Nanobody variants against isoprenyl transferase

The target is isoprenyl transferase: MAAEENSPSAGAQGRSAEAPPPLHVAVVMDGNGRWAKRRGLPRSLGHRAGVEALKRTVSAAPDLNIRWLTVFGFSTENWSRPAAEVAELMALPKRYFESDIARLEREGVRVRVIGRREGLSPELVKLVEDAQARTAHNDRFFLNIAFNYGGQADIADAARRFAEDVAAGRARPEELTEQLFASHLATADSPAPDVIIRPSGEQRLSNFLLWEAAYAELVFQDVLWPDYGAEHLKAALQVFAGRDRRYGAVVADDVLAAG

The starting nanobody, numbered sequentially rather than by an antibody scheme: QWQLVESGGGLVQAGGSLRLSCTASGFTLSRGRNGWYRQTAGNEREWVAFITANGVIDYADSVKGRFTISRDNAKNTVYLQMNSLKPEDTAVYYCATLGHPGGKRKMYWGQGTPVTVSS

The predicted pose of the binder on its target:
Amino acid sequence: MAAEENSPSAGAQGRSAEAPPPLHVAVVMDGNGRWAKRRGLPRSLGHRAGVEALKRTVSAAPDLNIRWLTVFGFSTENWSRPAAEVAELMALPKRYFESDIARLEREGVRVRVIGRREGLSPELVKLVEDAQARTAHNDRFFLNIAFNYGGQADIADAARRFAEDVAAGRARPEELTEQLFASHLATADSPAPDVIIRPSGEQRLSNFLLWEAAYAELVFQDVLWPDYGAEHLKAALQVFAGRDRRYGAVVADDVLAAG
Amino acid sequence: QWQLVESGGGLVQAGGSLRLSCTASGFTLSRGRNGWYRQTAGNEREWVAFITANGVIDYADSVKGRFTISRDNAKNTVYLQMNSLKPEDTAVYYCATLGHPGGKRKMYWGQGTPVTVSS
Repeated sequence: MAAEENSPSAGAQGRSAEAPPPLHVAVVMDGNGRWAKRRGLPRSLGHRAGVEALKRTVSAAPDLNIRWLTVFGFSTENWSRPAAEVAELMALPKRYFESDIARLEREGVRVRVIGRREGLSPELVKLVEDAQARTAHNDRFFLNIAFNYGGQADIADAARRFAEDVAAGRARPEELTEQLFASHLATADSPAPDVIIRPSGEQRLSNFLLWEAAYAELVFQDVLWPDYGAEHLKAALQVFAGRDRRYGAVVADDVLAAG
Repeated sequence: QWQLVESGGGLVQAGGSLRLSCTASGFTLSRGRNGWYRQTAGNEREWVAFITANGVIDYADSVKGRFTISRDNAKNTVYLQMNSLKPEDTAVYYCATLGHPGGKRKMYWGQGTPVTVSS
């Protein structure tokens, strides 16, 4: 019995698109500063435009068969930026939720904010926890916002949680599997991403979803985040779909070479 | 060698139930995303349900509330309980997994089991 790589057949694509499996797409929201600088605008207006791009992207995602969207908003490394910029970045979740949380709730979106709460103001922590609680039982679309998030920190936290279980007698070291470890990550209630997108021309993960990226396709785009919208998201998914077809052909060639 | 083997298909009256099973050998189902797909005559395969390595479950709208996917890790088997069956559910049902041991992001398919729902 040969290993057979199958995506649903590509022949009558329009008809098959009726029921393809939904996707998890992850996006690094990069380029706000450069976008503002190119336009002679203050950095804060670049960040505000980035919030508008997030709104457009969330609104477009369900029509593109995306059911889980994870966005990278503030990394653990961003604390080293100038204090004025950090303050601007810390205000962005409030701006987003004030404008959109009621609509997200009504549209069946479940919101999760992943990342450490350490270092965030009590007001921001309450805002985040309220947004999660309001939407906790929604199941039509899942939005994960990585804020004060680092992939290395998340892995270390997962390891600590498992070690605490062992110390408490709830687990033994030999019970650890990749699946059990993943159950301790901040993303445990979402499938692994199918594709990770980074706009703005940088070609690296920058500590985003390090464990989860193991089998994700990586798509890099030049567009700066404030200009991002439905057409760019669609283009990234077309690149992703094209890579699957090419790998399918390579698998077919591998079968012929083995045969 | 790996293998996915579906069973449990057959002929059933509308309103009835069937339970499909898919057992893997040669790899561990719980390391990947396991799913059920179906193909009606003249059409592409369509997704029905999946369960991920970490237990996240999802269903196509057409079967939500009627079908239930589950996995027994000890038996290396994924199930699809199909209740309140309709003639529109008539198809060949395929077990599939994404993320086979060996690390490649590929779909791996079983041979399929026919289901016919008569009116």

All structures and binding outcomes here are computer predictions, not measurements.

The first design is D58S+R105D. In the starting nanobody, D58 in CDR2 forms a salt bridge with target R67 and rests on W68, while R105 in CDR3 pairs with target D194 and lies against Y215. Predicted binding trails far behind that of the start, which remains the running best. The variant has no reliable pose. Removing both salt bridges and putting an acid near D194 probably hurts, though the edits cannot be separated.

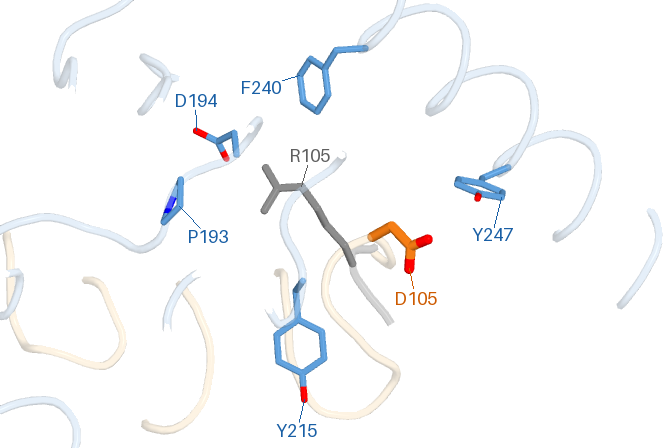
R105D laid onto the earlier pose, with the old side chain gray, the new one orange and target residues, including D194 and Y215, blue. Dashes in these pictures mark polar contacts in a single prediction; the description keeps to bonds found in a majority of the models.

R33Y+V56R changes a CDR1 arginine that pairs with target D194 and a CDR2 valine that sits against the target loop of D189, S190 and P191. The predicted effect on binding is strongly negative. The model cannot place this variant with confidence. Tyrosine lacks the charge for the salt bridge, and arginine may be too long and polar for the valine's site.

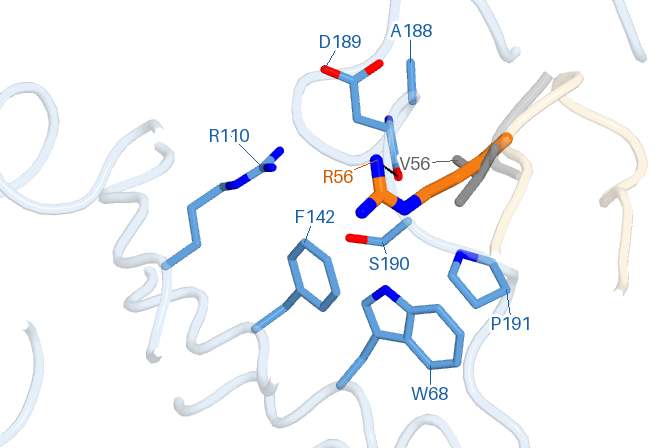
V56R beside target W68, D189, S190 and P191.

A53S+V56Y edits two CDR2 residues: A53, which grazes target Q179, and V56, on the 189–191 loop. Computed binding to the target is much lower, and no dependable pose emerges. Crowding of the loop by the tyrosine ring is a plausible cause, although the serine may contribute.

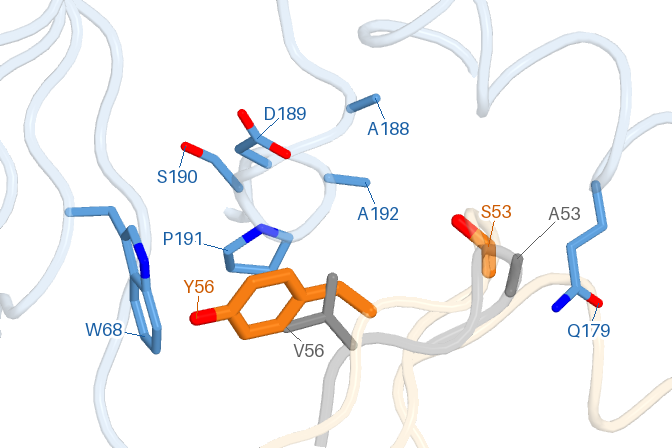
V56Y and A53S with target W68, Q179 and A188 to A192.

R33Q+D58Y replaces the binder's salt-bridge partners for target D194 and R67, respectively. The variant's expected affinity is far below that of the running best. Its position on the target is uncertain. Both new side chains can form hydrogen bonds but are neutral, which suggests that charge matters at one or both sites.

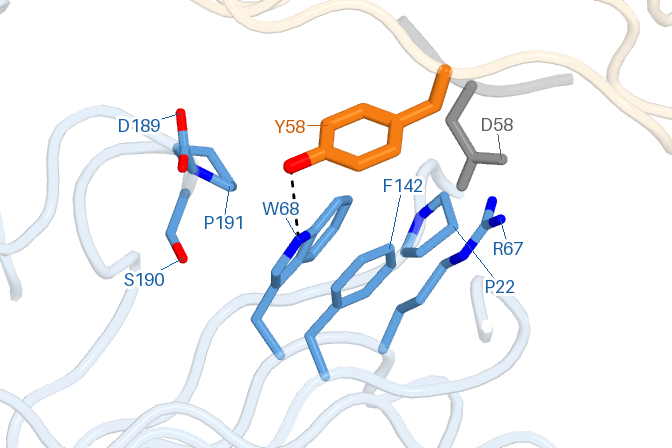
D58Y near target P22, R67 and W68.

R33Y+M107Y alters R33, paired with target D194, and CDR3 residue M107, whose backbone hydrogen-bonds to that of target N6. Modelled binding falls far short of the running best. There is no trustworthy pose to read. A backbone bond need not depend on the side chain, so the missing arginine is the easier explanation, but added bulk at 107 could also matter.

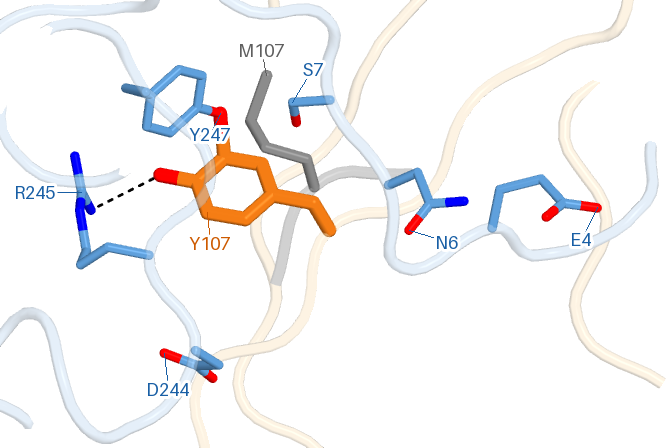
M107Y among target N6, S7, D244 and Y247.

F50M changes a CDR2 phenylalanine that lies against target P22 and W68. Its predicted effect on binding is positive, and the variant becomes the running best. M50 keeps the W68 contact without that to P22, and elsewhere binder R105 gains a salt bridge with target D244. The flexible methionine may let the nanobody settle differently while still offering the tryptophan a nonpolar surface.

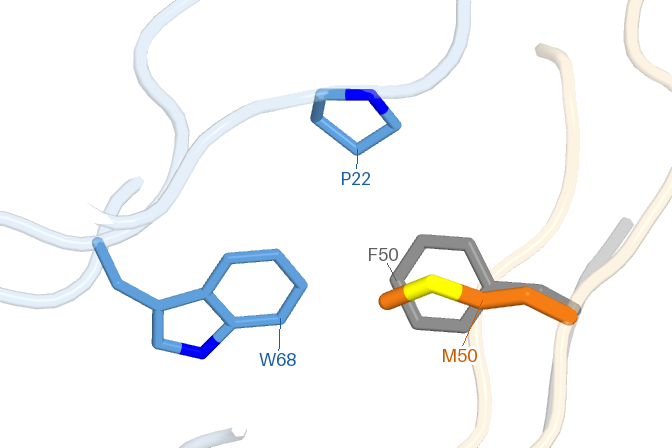
F50M beside target P22 and W68.

T52S, made with M50 in place, removes a methyl group from a CDR2 residue that touches target P191. Predicted binding is steady, and the edit is not kept. S52 still meets P191, but the pose shifts. Binder R33 gains a hydrogen bond to the target P22 backbone, binder N73 gains one to target Q179, and binder M107 reaches target P21. The backbone bond from binder W47 to target A19 and the bridge from binder R105 to target D244 are lost, so gains and losses may cancel.

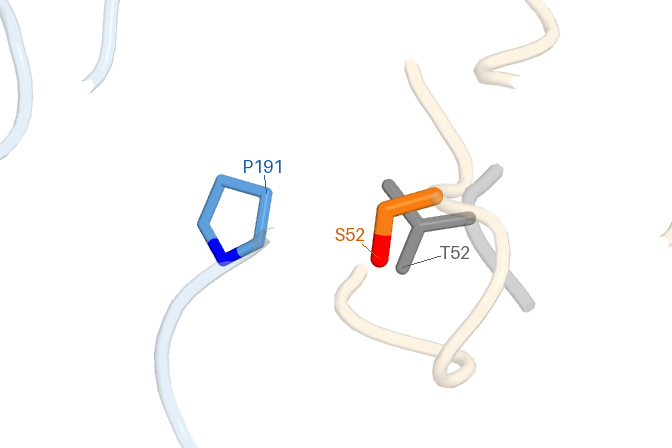
T52S next to target P191.

N54R replaces a CDR2 asparagine that hydrogen-bonds to the backbone of target A188 and S190. Expected affinity is much lower than that of the running best. In a shifted pose, R54 bonds to the backbone of target T187 and S190 and to the T187 side chain. Making hydrogen bonds thus seems insufficient here: the short amide probably holds this loop at a spacing that the long, charged arginine cannot match.

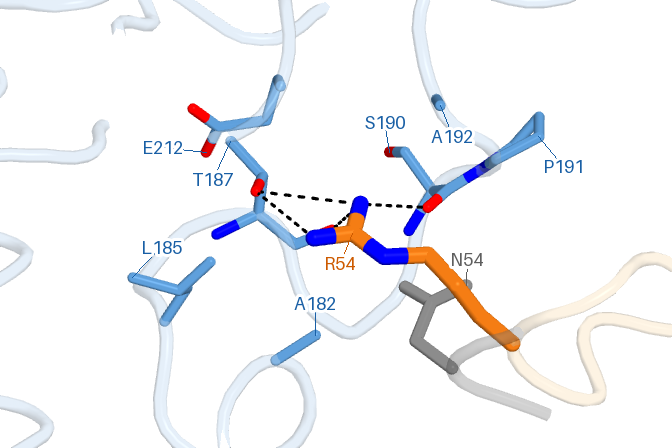
N54R with target T187, S190, P191 and A192.

T52S+K106V combines the smaller side chain on target P191 with an edit to a CDR3 lysine that has no lasting target contact in the running best. Predicted binding surpasses that of the running best, and both edits are carried forward alongside F50M. The pose shifts, S52 stays on P191, and V106 just brushes target R246. Since T52S alone is neutral, the gain appears to come from K106V, by itself or together with the serine. So faint a contact explains little, though removing a positive charge near an arginine could help.

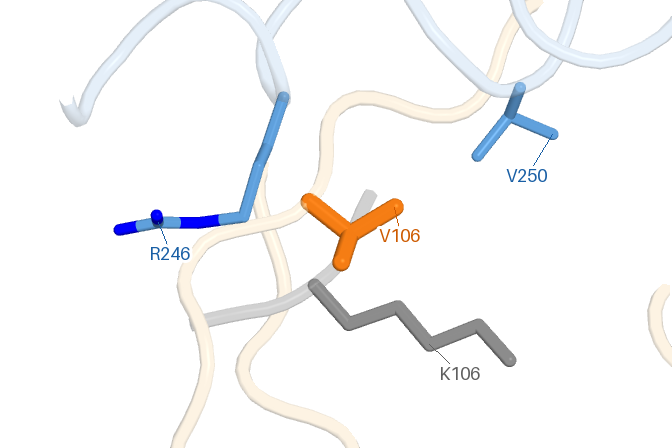
K106V near target R246 and V250.

S52T+H100R restores threonine at the position on target P191 and replaces a CDR3 histidine that leans on target Y215. The computed effect on binding is negative. In the altered pose, R100 keeps the Y215 contact and hydrogen-bonds to its backbone, and binder P101 reaches target D254, but T52 hardly meets P191. Looser packing on that proline, or the cost of confining a charged chain beside the tyrosine, may outweigh the additions.

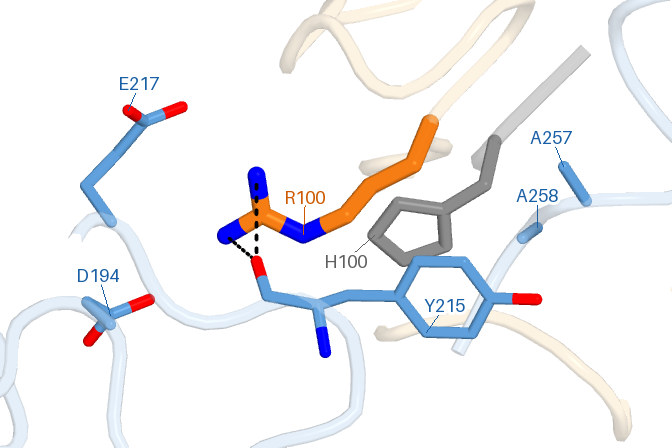
H100R with target D194, Y215 and E217, the old binder laid onto the new pose.

N54S+V56D changes both the asparagine bonded to the backbone of target A188 and S190 and the valine covering the 189–191 loop. Predicted binding is far lower, and the model finds no convincing placement. Serine may be too short to make the same bonds, while aspartate would trade nonpolar packing for a negative charge beside target D189.

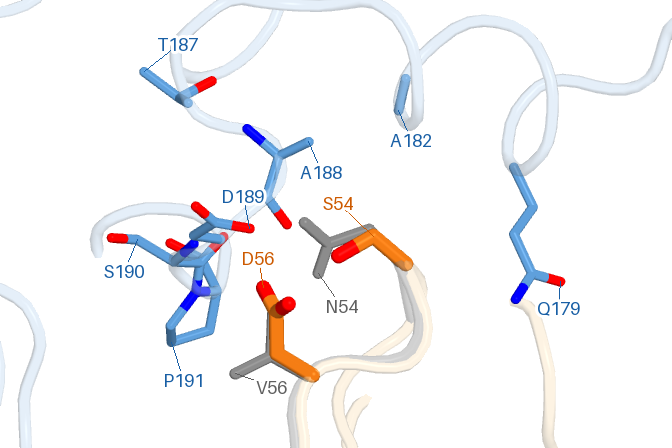
V56D and N54S laid onto the earlier pose, beside target T187 to P191.

A53S+Y108W edits the alanine at the edge of target Q179 and a CDR3 tyrosine resting on target V250. Expected affinity is similar to that of the running best, which stays unchanged. S53 still only skims Q179, W108 holds no consistent contact, and binder framework residue W47 meets target R67 as the pose moves. The packing of Y108 may be dispensable, or the new contact may offset its loss.

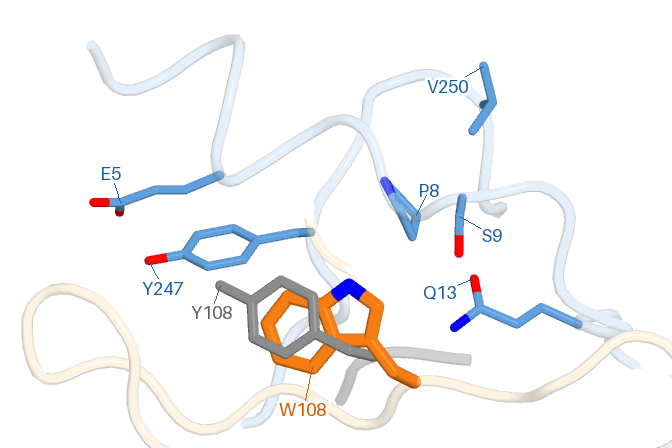
Y108W with target P8, Q13, Y247 and V250.

V56F+M107T replaces the valine on the target's 189–191 loop and a methionine that now lies against target P21 and Y247. Modelled binding lags far behind that of the running best. F56 touches the same loop plus target W68, and binder M50 gains target P191. However, the pose shifts, T107 makes no stable contact, and binder N54 loses its bond to the target A188 backbone. The ring may push CDR2 out of register, and the lost methionine packing could add to the cost.

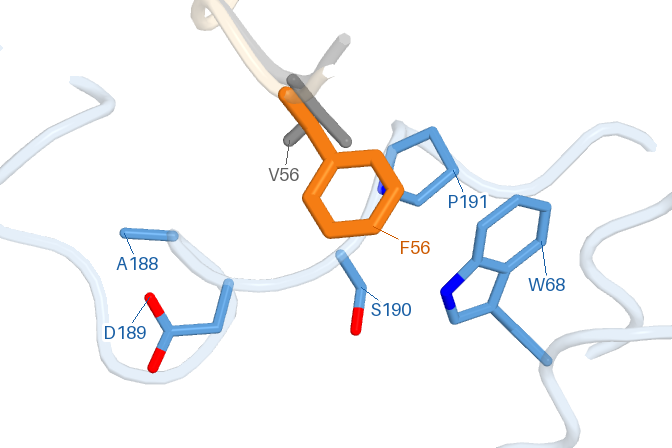
V56F against target W68 and A188 to P191.

D58R+R105F changes two charged binder residues. D58 pairs with target R67 and touches W68. R105 now bridges to target D194, lies against F240 and Y247, and hydrogen-bonds with Y247 and, through a backbone contact, R246. The predicted effect on binding is strongly negative, with no credible pose. Arginine at 58 would likely repel R67, and phenylalanine at 105 can supply neither the salt bridge nor side-chain hydrogen bonds.

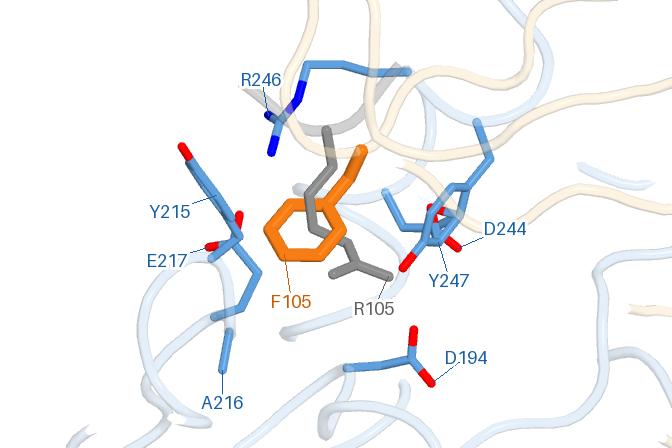
R105F laid onto the earlier pose, near target D194, D244, R246 and Y247.

A53T+G103F enlarges two residues with only glancing contacts, A53 with target Q179 and G103 in CDR3 with target Y215. Computed binding is lower. T53 lightly touches target Q179 and A192, and F103 finds no regular partner. In the shifted pose, binder D58, L98 and P101 gain packing against target R67, P21 and Y215, respectively, while binder H100 leaves Y215 and binder M107 leaves Y247. Replacing the flexible glycine may reshape CDR3 unfavorably, though its share of the loss is unknown.

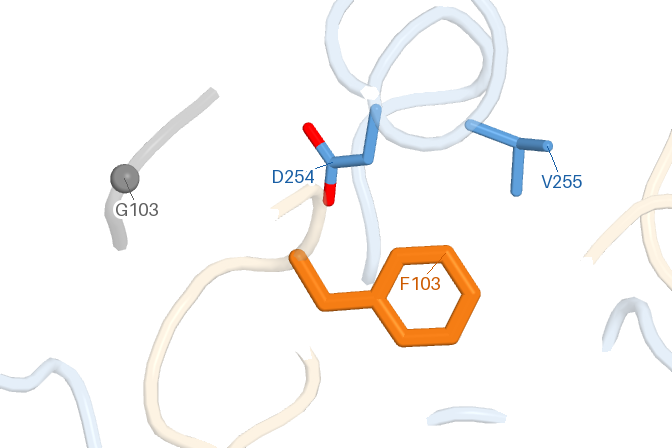
G103F with target D254 and V255, the old binder laid onto the new pose.

V56S changes only the valine lying on target D189, S190 and P191. Expected affinity is far below that of the running best, and the pose is unresolved. Because this edit stands alone, it shows that the prediction depends heavily on position 56. Serine probably offers too little nonpolar surface to cover the loop and its proline.

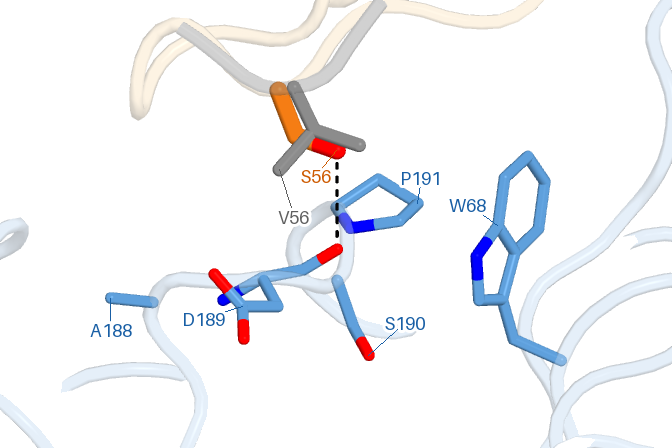
V56S beside target W68, D189, S190 and P191.

M50F+H100F puts phenylalanine in place of both the methionine on target W68 and the histidine on target Y215. Predicted binding exceeds that of the running best, and both edits are kept. F50 touches target P21, P22 and W68, and F100 stays against Y215. As the pose shifts, binder K104 gains contact with target Y247 and binder M107 loses it. A less polar ring may suit Y215, and F50 covers the prolines well. The earlier gain from F50M hints that H100F drives this one, but the background has changed and neither edit is tested alone here.

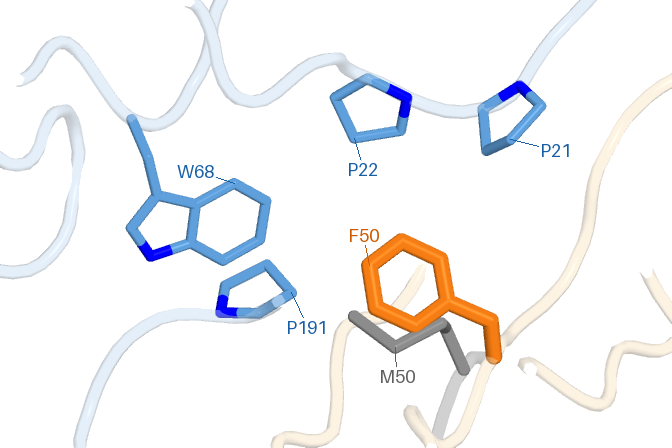
M50F with target P21, P22, W68 and P191.

The best design overall is T52S+H100F+K106V, with position 50 back at phenylalanine. It is predicted to bind far better than the start, and its interface is modelled with confidence.

Its sequence is: QWQLVESGGGLVQAGGSLRLSCTASGFTLSRGRNGWYRQTAGNEREWVAFISANGVIDYADSVKGRFTISRDNAKNTVYLQMNSLKPEDTAVYYCATLGFPGGKRVMYWGQGTPVTVSS

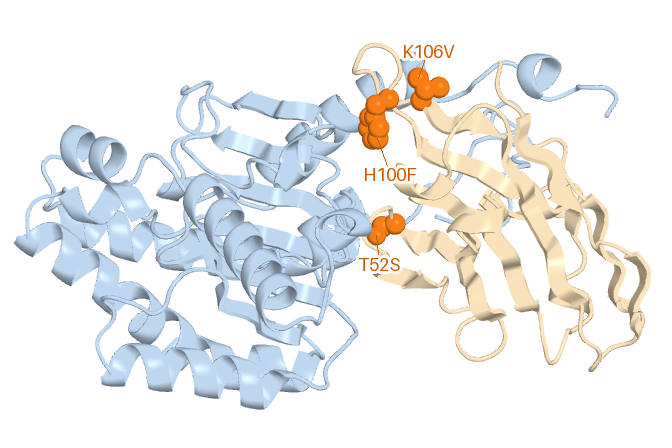
The final complex, with the target pale blue, the binder pale orange and the side chains that differ from the start as orange spheres.

The predictions favor a binder whose CDR2 fits closely against the target loop from A188 to P191. That means asparagine at 54 to bond with the backbone, a compact nonpolar valine at 56, and a small residue such as serine at 52. Every design with a larger, charged or polar residue at 56 fares far worse, although only serine is tested alone. Nearby, binder position 50 takes a hydrophobic side chain, phenylalanine or methionine, against target W68, while framework Y37 and W47 cover the target's proline run from P20 to P22.

They also favor matched charges around this patch: binder R33 and R105 with target D194, binder R105 also with target D244, and binder D58 with target R67. Binder R31, D61 and K64 pair with target E178, R140 and D139, respectively, but are never varied. In CDR3, the preferred combination has phenylalanine at 100 on target Y215 and valine at 106 on target Y247 and V250. The changes to avoid, judging mostly from paired edits, are neutralizing or reversing the charges at 33, 58 and 105, replacing N54 or V56, and possibly adding bulk at G103.